Antibody Fv variants against a peptidyl-prolyl cis-trans isomerase

The binder covers a surface made of an aromatic-rich pocket, the strands beside it and several arginine-bearing loops. That surface belongs to a peptidyl-prolyl cis-trans isomerase from Pseudomonadota, and the binder is an antibody Fv. All structures and binding effects here are computed, not measured.

Target sequence: MTSKLQFQDLTIGTGKTAERGALITAHYTGYLPDGTVFDSSHHRGQPFEAVIGTGRVIKGWDVGVLGGEYAQKIGYQAQVENPANLIAMQVGGKRKLIVPSHLAYGERQIGKIPPNSDLTFEIELLDVKTRD

Starting Fv: VH: QVQLVQSGAEVKKPGASVKVSCKAFGYDFTKSGIHWVRQAPGQGLEWVGWIGGGPFLVNYAQKFQGRVTMTRDTSISTAYMELSRLRSDDTAVYYCARENINTGALDIWGQGTMVTVSS VL: DIQMTQSPSSVSASVGDRVTIACRASESIYDNLNWYQQRPGKAPQLLIYAANVLQSGVPSRFSGSGSGTDFTLTINSLQPEDFATYYCQQFILLPLTFGGGTKLEIK

Co-folded model of the target and the binder:
């Protein structure tokens, strides 16, 4: 039973760094606590795109992609395991996130995701676009 | 040729539900989110919520939590907003608008659906 | 949540005038500020995105400026079709929030 976002960098990216408000392109796979895949961009045959740090994805993604400095800026540093070690993702990076339900969908049932589900994601950051 | 076409005006009694549709034409509906924005008579614009490109991507304004459900049917390029337990202060024109993630704006708006809630 | 404050709430002006509308965000939104025009009885239409970029088809008499928290919409040489209500809107964070609107009326 975890109350904090946990992470593991599988590959450290060397490209452009994700920042708040950027359009990210990513592949991901999402897992239920029993290991069942509930969603995957690979299964849809195209990468996922979202504007990060804006509430357009679950909080665990906003924090997990943008890192511990971002978590501190929004008052979530206590919600992250070892936040100083969570760096902003860079293009080419792969990161595993273990997201407690309160940083995901909480008590809501969303499709295949039961209420109060802690979720695991593997995220590969493919591109970052900023407007400036 | 890109447009959003909404369902027609609705008159409802307090306590009822309404489901407004928003059909997309001329672009790949699966790649863009839809925002819902309402406007009470003589008032400003108020964000109701958003449904993104996947079934797991919704965000609702706090005041509508528990009363609003946003869905979409990609086979007919249509988004829906359902608002339940209607009350007189829900009387408004309800707009759908496409999120353009490249420009960071709501670049295409539906024509609006008047929902009137009266006893 | 990010609060958007728009002023003035109304402006009375003549064709040919220059009009300036202000918008302030409660925290920095960088350049993530949009302007919409709403004519009576119509849906809003995007005028300006990213603080200062005109949407395709918008006349050059419209311009936007500002960054961070303070933004301005300027209409040079007002035309009859410009009498409408104008809204600013931040796009950086859900919930999206709009200014209260500025009604531009013919003098």
């Amino acid at each position: 039973m975890t109350s904090k976002l946990q992470f593991q960098d599988l590959t450290i990216g060397t490209g452009k760094t994700a920042e708040r408000g950027a359009l990210i392109t990513a592949h991901y796979t999402g897992y239920l606590p029993d290991g069942t895949v509930f969603d995957s961009s690979h299964h849809r045959g195209q990468p996922f795109e979202a504007v990060i740090g804006t509430g357009r994805v679950i909080k665990g993604w906003d924090v997990g992609v943008l890192g511990g400095e971002y978590a501190q800026k929004i008052g979530y540093q206590a919600q992250v395991e070892n936040p100083a070690n969570l760096i902003a993702m860079q293009v080419g990076g792969k990161r595993k996130l273990i997201v407690p339900s309160h940083l995901a969908y909480g008590e809501r049932q969303i499709g295949k995701i039961p209420p109060n589900s802690d979720l695991t994601f593997e995220i590969e950051l493919l591109d970052v676009k900023t407007r400036d | 040729q890109v447009q959003l076409v909404q369902s027609g005006a609705e008159v409802k009694k307090p306590g009822a539900s309404v489901k407004v549709s928003c059909k997309a034409f001329g672009y790949d509906f699966t790649k863009s989110g839809i925002h819902w924005v309402r406007q009470a008579p003589g008032q400003g614009l108020e964000w109701v919520g958003w449904i993104g490109g996947g079934p797991f991507l919704v965000n609702y304004a706090q005041k509508f939590q528990g009363r609003v459900t946003m869905t979409r049917d990609t086979s007919i390029s249509t988004a829906y907003m359902e608002l339940s337990r209607l009350r007189s202060d829900d009387t408004a024109v309800y707009y759908c608008a496409r999120e353009n993630i490249n420009t960071g704006a709501l670049d295409i708006w539906g024509q609006g659906t008047m929902v009137t809630v009266s006893s | 949540d990010i609060q958007m404050t728009q002023s003035p709430s109304s402006v009375s002006a003549s064709v040919g005038d220059r009009v300036t509308i202000a918008c302030r965000a409660s925290e920095s939104i960088y350049d993530n500020l949009n302007w919409y025009q709403q004519r009576p009885g119509k849906a809003p239409q995007l005028l300006i995105y990213a603080a200062n970029v005109l949407q395709s088809g918008v006349p050059s008499r419209f311009s936007g400026s500002g960054s961070g928290t303070d933004f301005t919409l300027t209409i040079n040489s007002l035309q009859p079709e410009d009498f409408a209500t104008y809204y600013c809107q931040q796009f950086i964070l859900l919930p999206l929030t709009f200014g209260g609107g500025t009604k531009l009326e013919i003098k």

Numbering runs sequentially along each chain and follows no antibody scheme. Binder residues carry VH or VL, and unprefixed residues belong to the target.

In the starting design, our first lead, VH F56 of CDR-H2 lies against D39, Y105, I110 and G111, while VH I101 of CDR-H3 covers L23 and V51. R56 pairs with VH E99 and is flanked by VH W50, VL F91 and VL L94. Acidic residues in CDR-L1 meet R20 and R131.

1. The variant is VH F56V/G104Y, and the prediction is destabilized binding. VH F56 supplies both ring packing and a backbone hydrogen bond to Y105, whereas VH G104 only grazes R131. The variant cannot be placed reliably. Valine may be too short to replace the ring, though the added tyrosine could also be responsible.

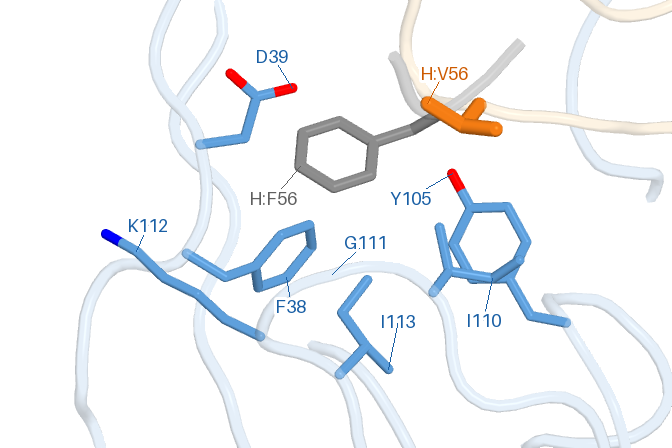
VH F56V is shown near F38, D39, Y105 and I110, with the old side chain gray, the new one orange and target residues blue. In every panel, a dashed line is a polar contact in that particular model; the text counts only contacts that most of the models share.

2. Introduce VL I92V/L94Q and predicted binding declines. In CDR-L3, VL I92 merely brushes R20, T54 and R56, but VL L94 rests on G55 and R56 and shares a backbone hydrogen bond with T54. With no dependable model of the new complex, I can only suspect that the leucine is the greater loss.

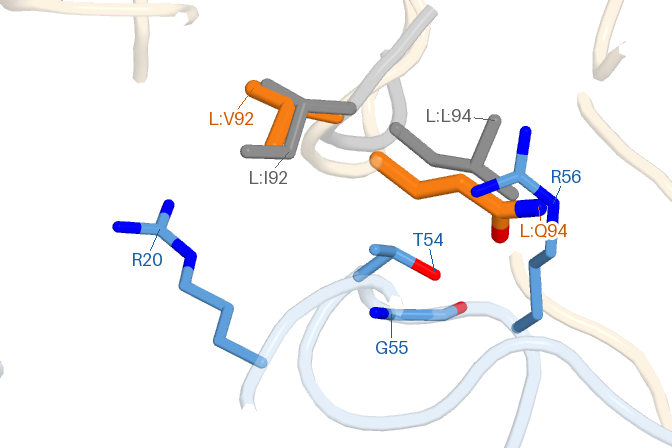
VL I92V/L94Q is shown beside R20, T54, G55 and R56.

3. VL I92A/L96W seems, by computation, to hurt binding. Both original side chains lie at the fringe of R56, and their replacements have no trustworthy placement. Tryptophan might crowd the residues around that arginine, but such light contacts do not settle it.

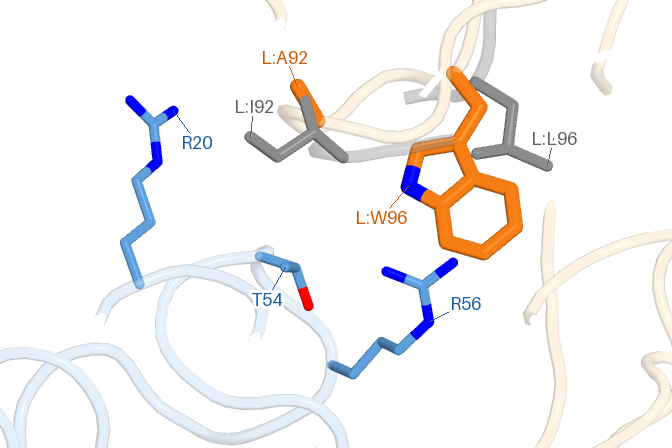
VL I92A/L96W is overlaid on the earlier design's pose, near R20, T54 and R56.

4. Built from the current lead, VH K31Q/F56N is predicted to be the weaker binder. VH K31 hardly reaches Q46, so the loss of the VH F56 ring is the likelier cause. A small polar amide would replace little of its packing, although the variant's pose is uncertain.

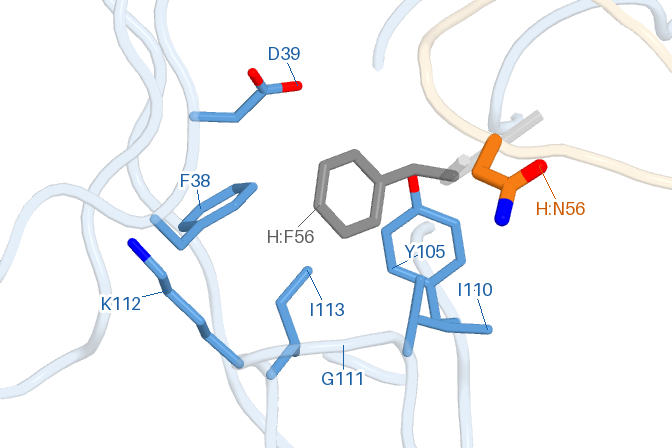
VH F56N is shown with F38, D39, Y105 and I110.

5. With VH E99D and VL L94K, modelled binding goes down. No reliable pose emerges, but both positions normally touch R56. Aspartate keeps the charge of VH E99 while shortening its reach for the salt bridge, and lysine would put a positive charge beside the arginine. Either could be costly.

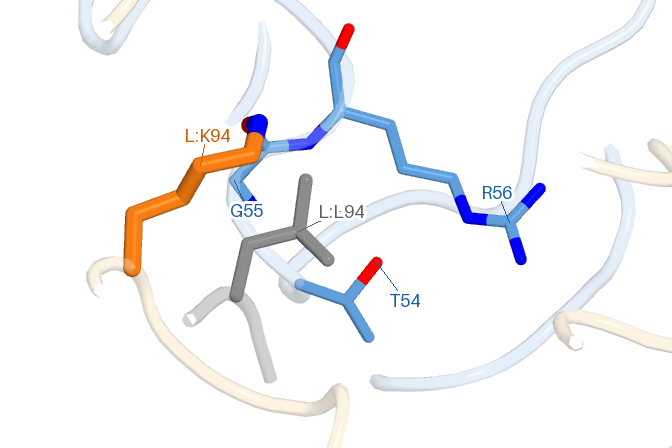
VL L94K is shown next to T54, G55 and R56.

6. For VH G53Q with VL I92D, the computation gives tighter binding, and this variant becomes the current lead. Where isoleucine made only glancing contact, VL D92 forms a salt bridge and a backbone hydrogen bond with R20. VH Q53 just reaches E49, where glycine had no steady partner. Elsewhere, VH F56 gains packing on F38 and VH T103 loses its backbone hydrogen bond to R131. The new charge pair is an attractive explanation, but neither mutation is tested alone.

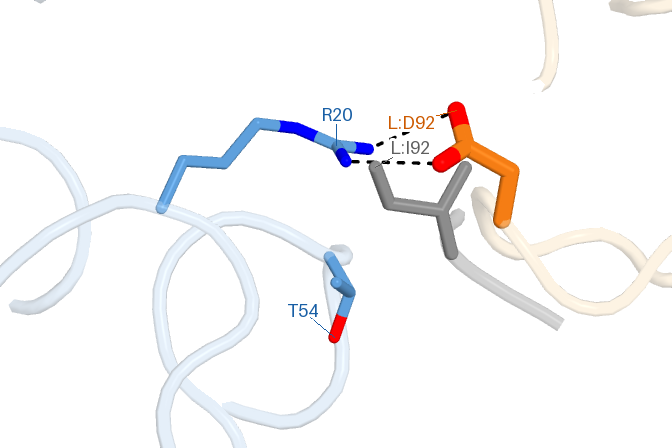
VL I92D is shown with R20 and T54.

7. The change is VH K31L with VL L94Q, and the computed verdict is destabilizing. VH L31 skims Q46 much as lysine does. VL Q94, however, gives up the leucine's packing and the backbone hydrogen bond to T54, and VH N59 loses its hydrogen bond to the G55 backbone. This suggests that the leucine helps seat this target loop against both chains.

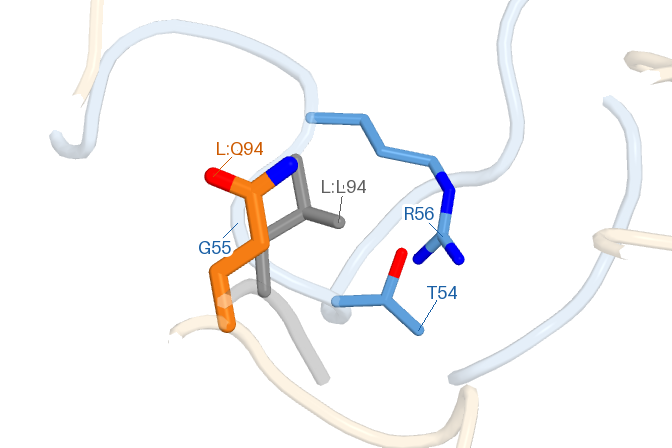
VL L94Q is shown alongside T54, G55 and R56.

8. Make VL F91E/D92E and there is essentially no shift in predicted binding, so the current lead stays. VL F91, which in this lead leans on R131, trades that packing for a salt bridge. VL E92 still pairs with R20 but lacks the backbone hydrogen bond. VL Y30 gains contact with R20, while VL N32 loses its hydrogen bond to R131. The gains and losses plausibly cancel.

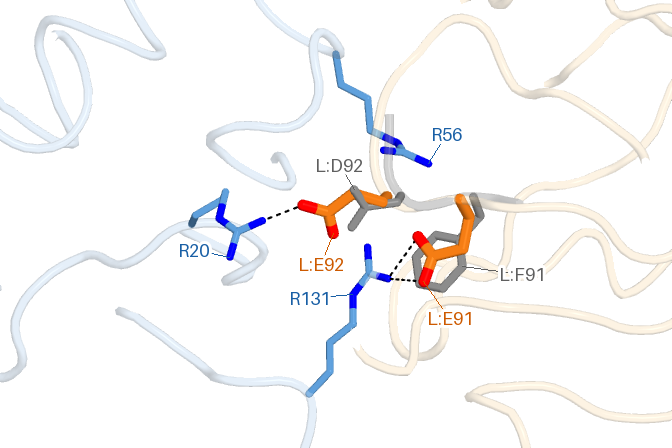
VL F91E/D92E is shown among R20, R56 and R131.

9. VH F56I/E99T appears to hurt predicted binding badly. It removes both the ring lying against F38, D39, I110 and I113 and the carboxylate paired with R56. The new arrangement is unresolved, but isoleucine lacks a flat aromatic face and threonine cannot form a salt bridge, so both anchors may suffer.

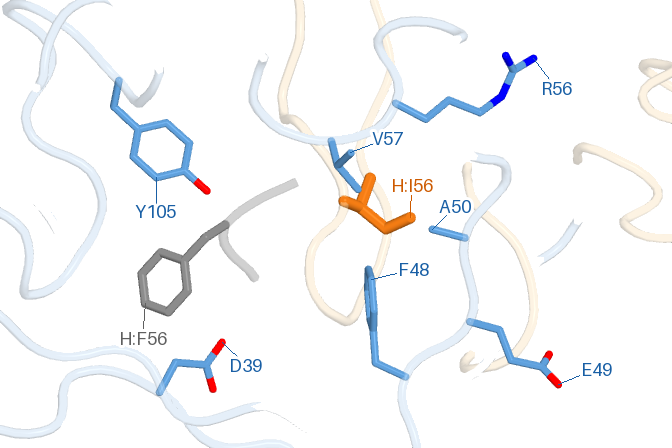
VH F56I is overlaid on the earlier design's pose, with D39, F48, V57 and Y105 among the residues drawn.

10. Set against the current lead, VH E99Y/I101Y is modelled as a far weaker binder. The mutations remove the charge facing R56 and the compact side chain on L23 and V51. These CDR-H3 sites may have no room for tyrosines, though without a credible pose that remains a guess.

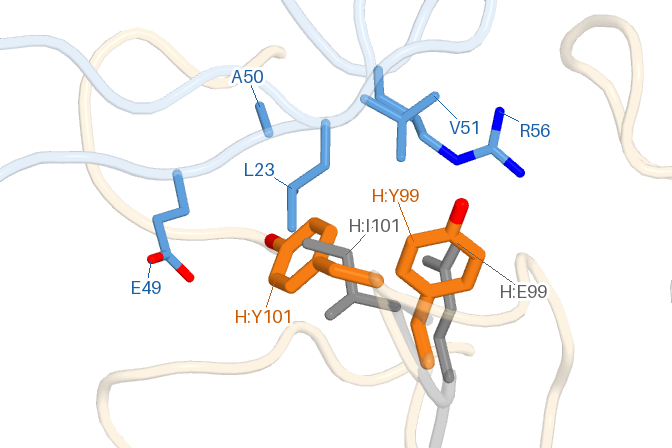
VH E99Y/I101Y is shown near L23, E49, V51 and R56.

11. With VH I101V and VL L94E, expected binding falls steeply. Valine trims the side chain covering L23 and V51, and glutamate replaces the leucine on G55 and R56. An acid might seem suited to an arginine neighbour, yet every variant with a polar residue at VL 94 has fared worse. I infer a need for nonpolar packing, though this complex cannot be modelled with confidence.

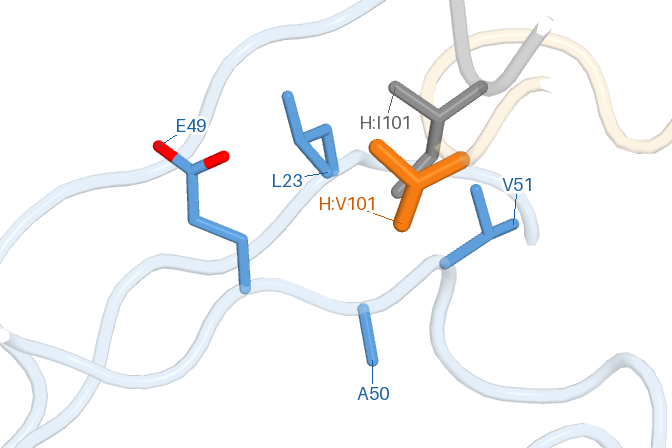
VH I101V is shown beside L23, E49, A50 and V51.

12. The calculation for VH F56W/L57V gives tighter binding, and both mutations enter the current lead. VH W56 keeps the contacts with F38 and D39 and the backbone hydrogen bond to Y105. In place of I110 and I113, it now lies against Y28, W61, Y105 and F121, and it hydrogen-bonds to Y28 and D39. VH V57 retains the leucine's contact with F48 but loses the one with the target's V57. An indole offers a larger ring and an NH donor, which probably suits an aromatic pocket containing polar groups, although the valine may contribute too.

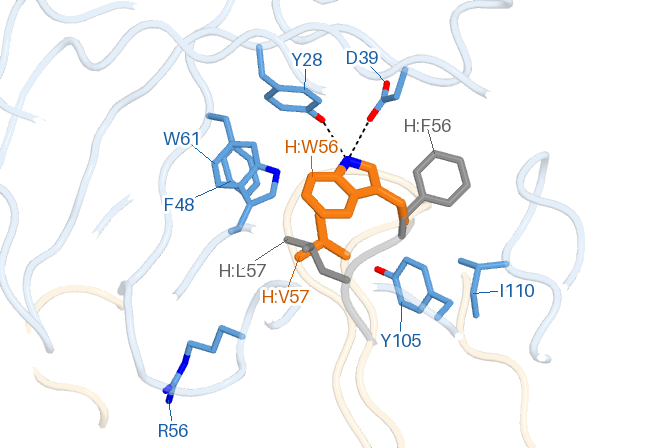
VH F56W/L57V is shown with Y28, D39, F48, W61 and Y105.

13. The variant is VH G54A with VL F91S, and it is predicted to be strongly stabilizing, so it becomes the current lead. VH G54 only grazes D39, whereas the alanine methyl sits on F48. VL S91 gives up the ring's packing on R131 and makes a backbone hydrogen bond to R56. Alanine may fill a small gap while serine lets CDR-L3 settle closer, but their shares cannot be separated.

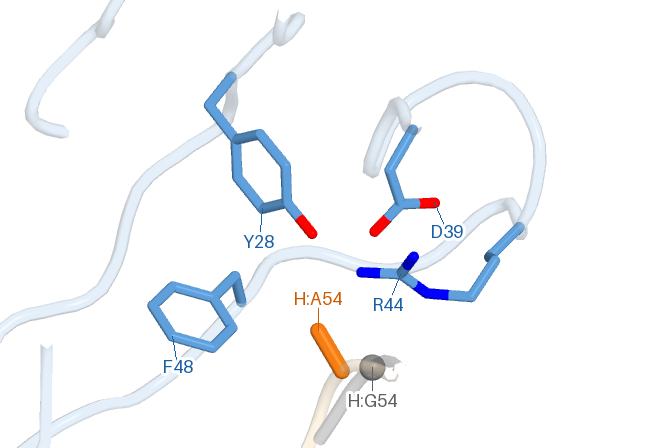
VH G54A is shown near Y28, D39, R44 and F48.

14. Introduce VH T30N and VL D31E and you get a large decline in predicted binding. The hydrogen bond from VH T30 to Q46 and the salt bridge from VL D31 to R131 disappear, and neither replacement finds a steady partner. VL N32 also loses its hydrogen bond to R131 and VH Q65 its packing on R108, though VH V57 gains contact with the target's V57. These polar sites seem to depend on exact length and shape.

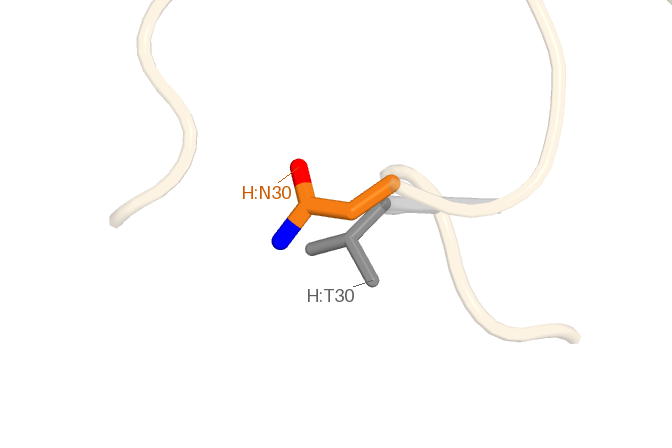
VH T30N is shown with the old binder laid onto the new pose and no target residue close enough to draw.

15. VH N102S with VL D92E looks harmful to binding in the model. VH N102 lightly touches L23 and R131, and serine keeps only the latter contact. VL E92 again holds the R20 salt bridge without the backbone hydrogen bond. Aspartate may fit better here, with its loss offset by the accompanying mutation in variant 8, but the serine could also matter.

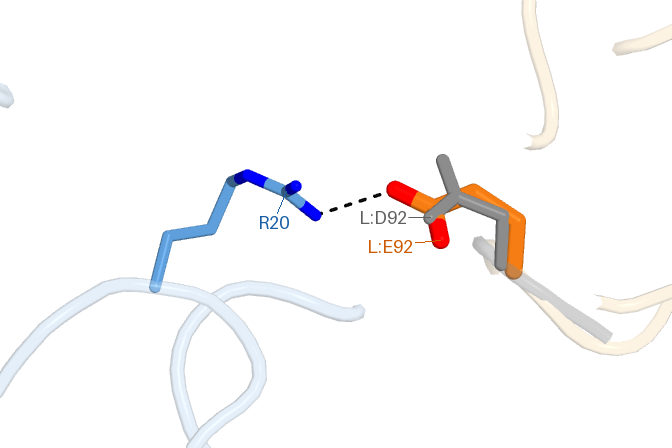
VL D92E is shown with R20.

16. Built from the current lead, VH P55G/A105G is predicted to bind about equally well and is not carried forward. VH P55 just brushes D39, R44 and I110, and glycine brushes only I110. VH 105 has no steady contact either way. VH Q65 loses its packing on R108, apparently at little cost.

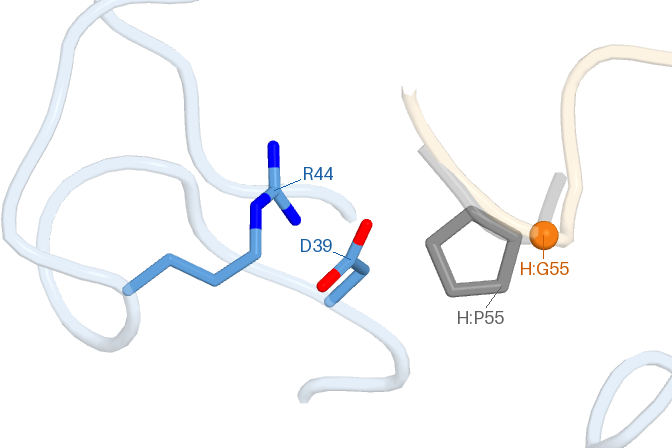
VH P55G is shown near D39 and R44.

The best design overall is variant 13, predicted to bind far better than the start. It carries VH G53Q/G54A/F56W/L57V and VL F91S/I92D.

Final Fv: VH: QVQLVQSGAEVKKPGASVKVSCKAFGYDFTKSGIHWVRQAPGQGLEWVGWIGQAPWVVNYAQKFQGRVTMTRDTSISTAYMELSRLRSDDTAVYYCARENINTGALDIWGQGTMVTVSS VL: DIQMTQSPSSVSASVGDRVTIACRASESIYDNLNWYQQRPGKAPQLLIYAANVLQSGVPSRFSGSGSGTDFTLTINSLQPEDFATYYCQQSDLLPLTFGGGTKLEIK

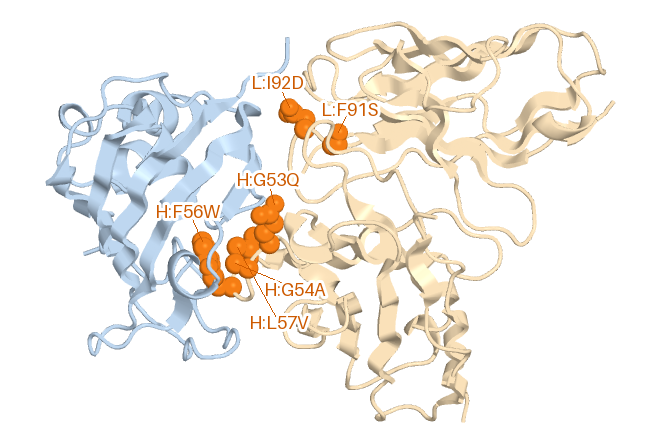
The whole final complex is shown with the target pale blue, the binder pale orange and side chains that differ from the start as orange spheres.

Because the mutations come in pairs, preferences at single positions are inferences. The predictions favor a large aromatic with a hydrogen-bond donor at VH 56, where tryptophan meets Y28, F38, D39, I58, W61 and F121. Beside it they favor small nonpolar residues at VH 54 and VH 57 against F48, with VH Q53 hydrogen-bonding to the E49 backbone and VH I101 resting on L23 and E49.

Around the pocket, they favor an acid of suitable length for each of the main arginines: VH E99 for R56, VL D92 for R20 and VL D31 for R131. The loop from T54 to R56 is best served by leucine at VL 94 and by hydrogen bonds involving backbone atoms, including that of the small VL S91. Threonine at VH 30 suits Q46. The predictions argue against nonaromatic residues at VH 56, polar or charged ones at VL 94, and replacing VH E99 or VH I101. Even conservative swaps deserve caution where a polar contact is already in place.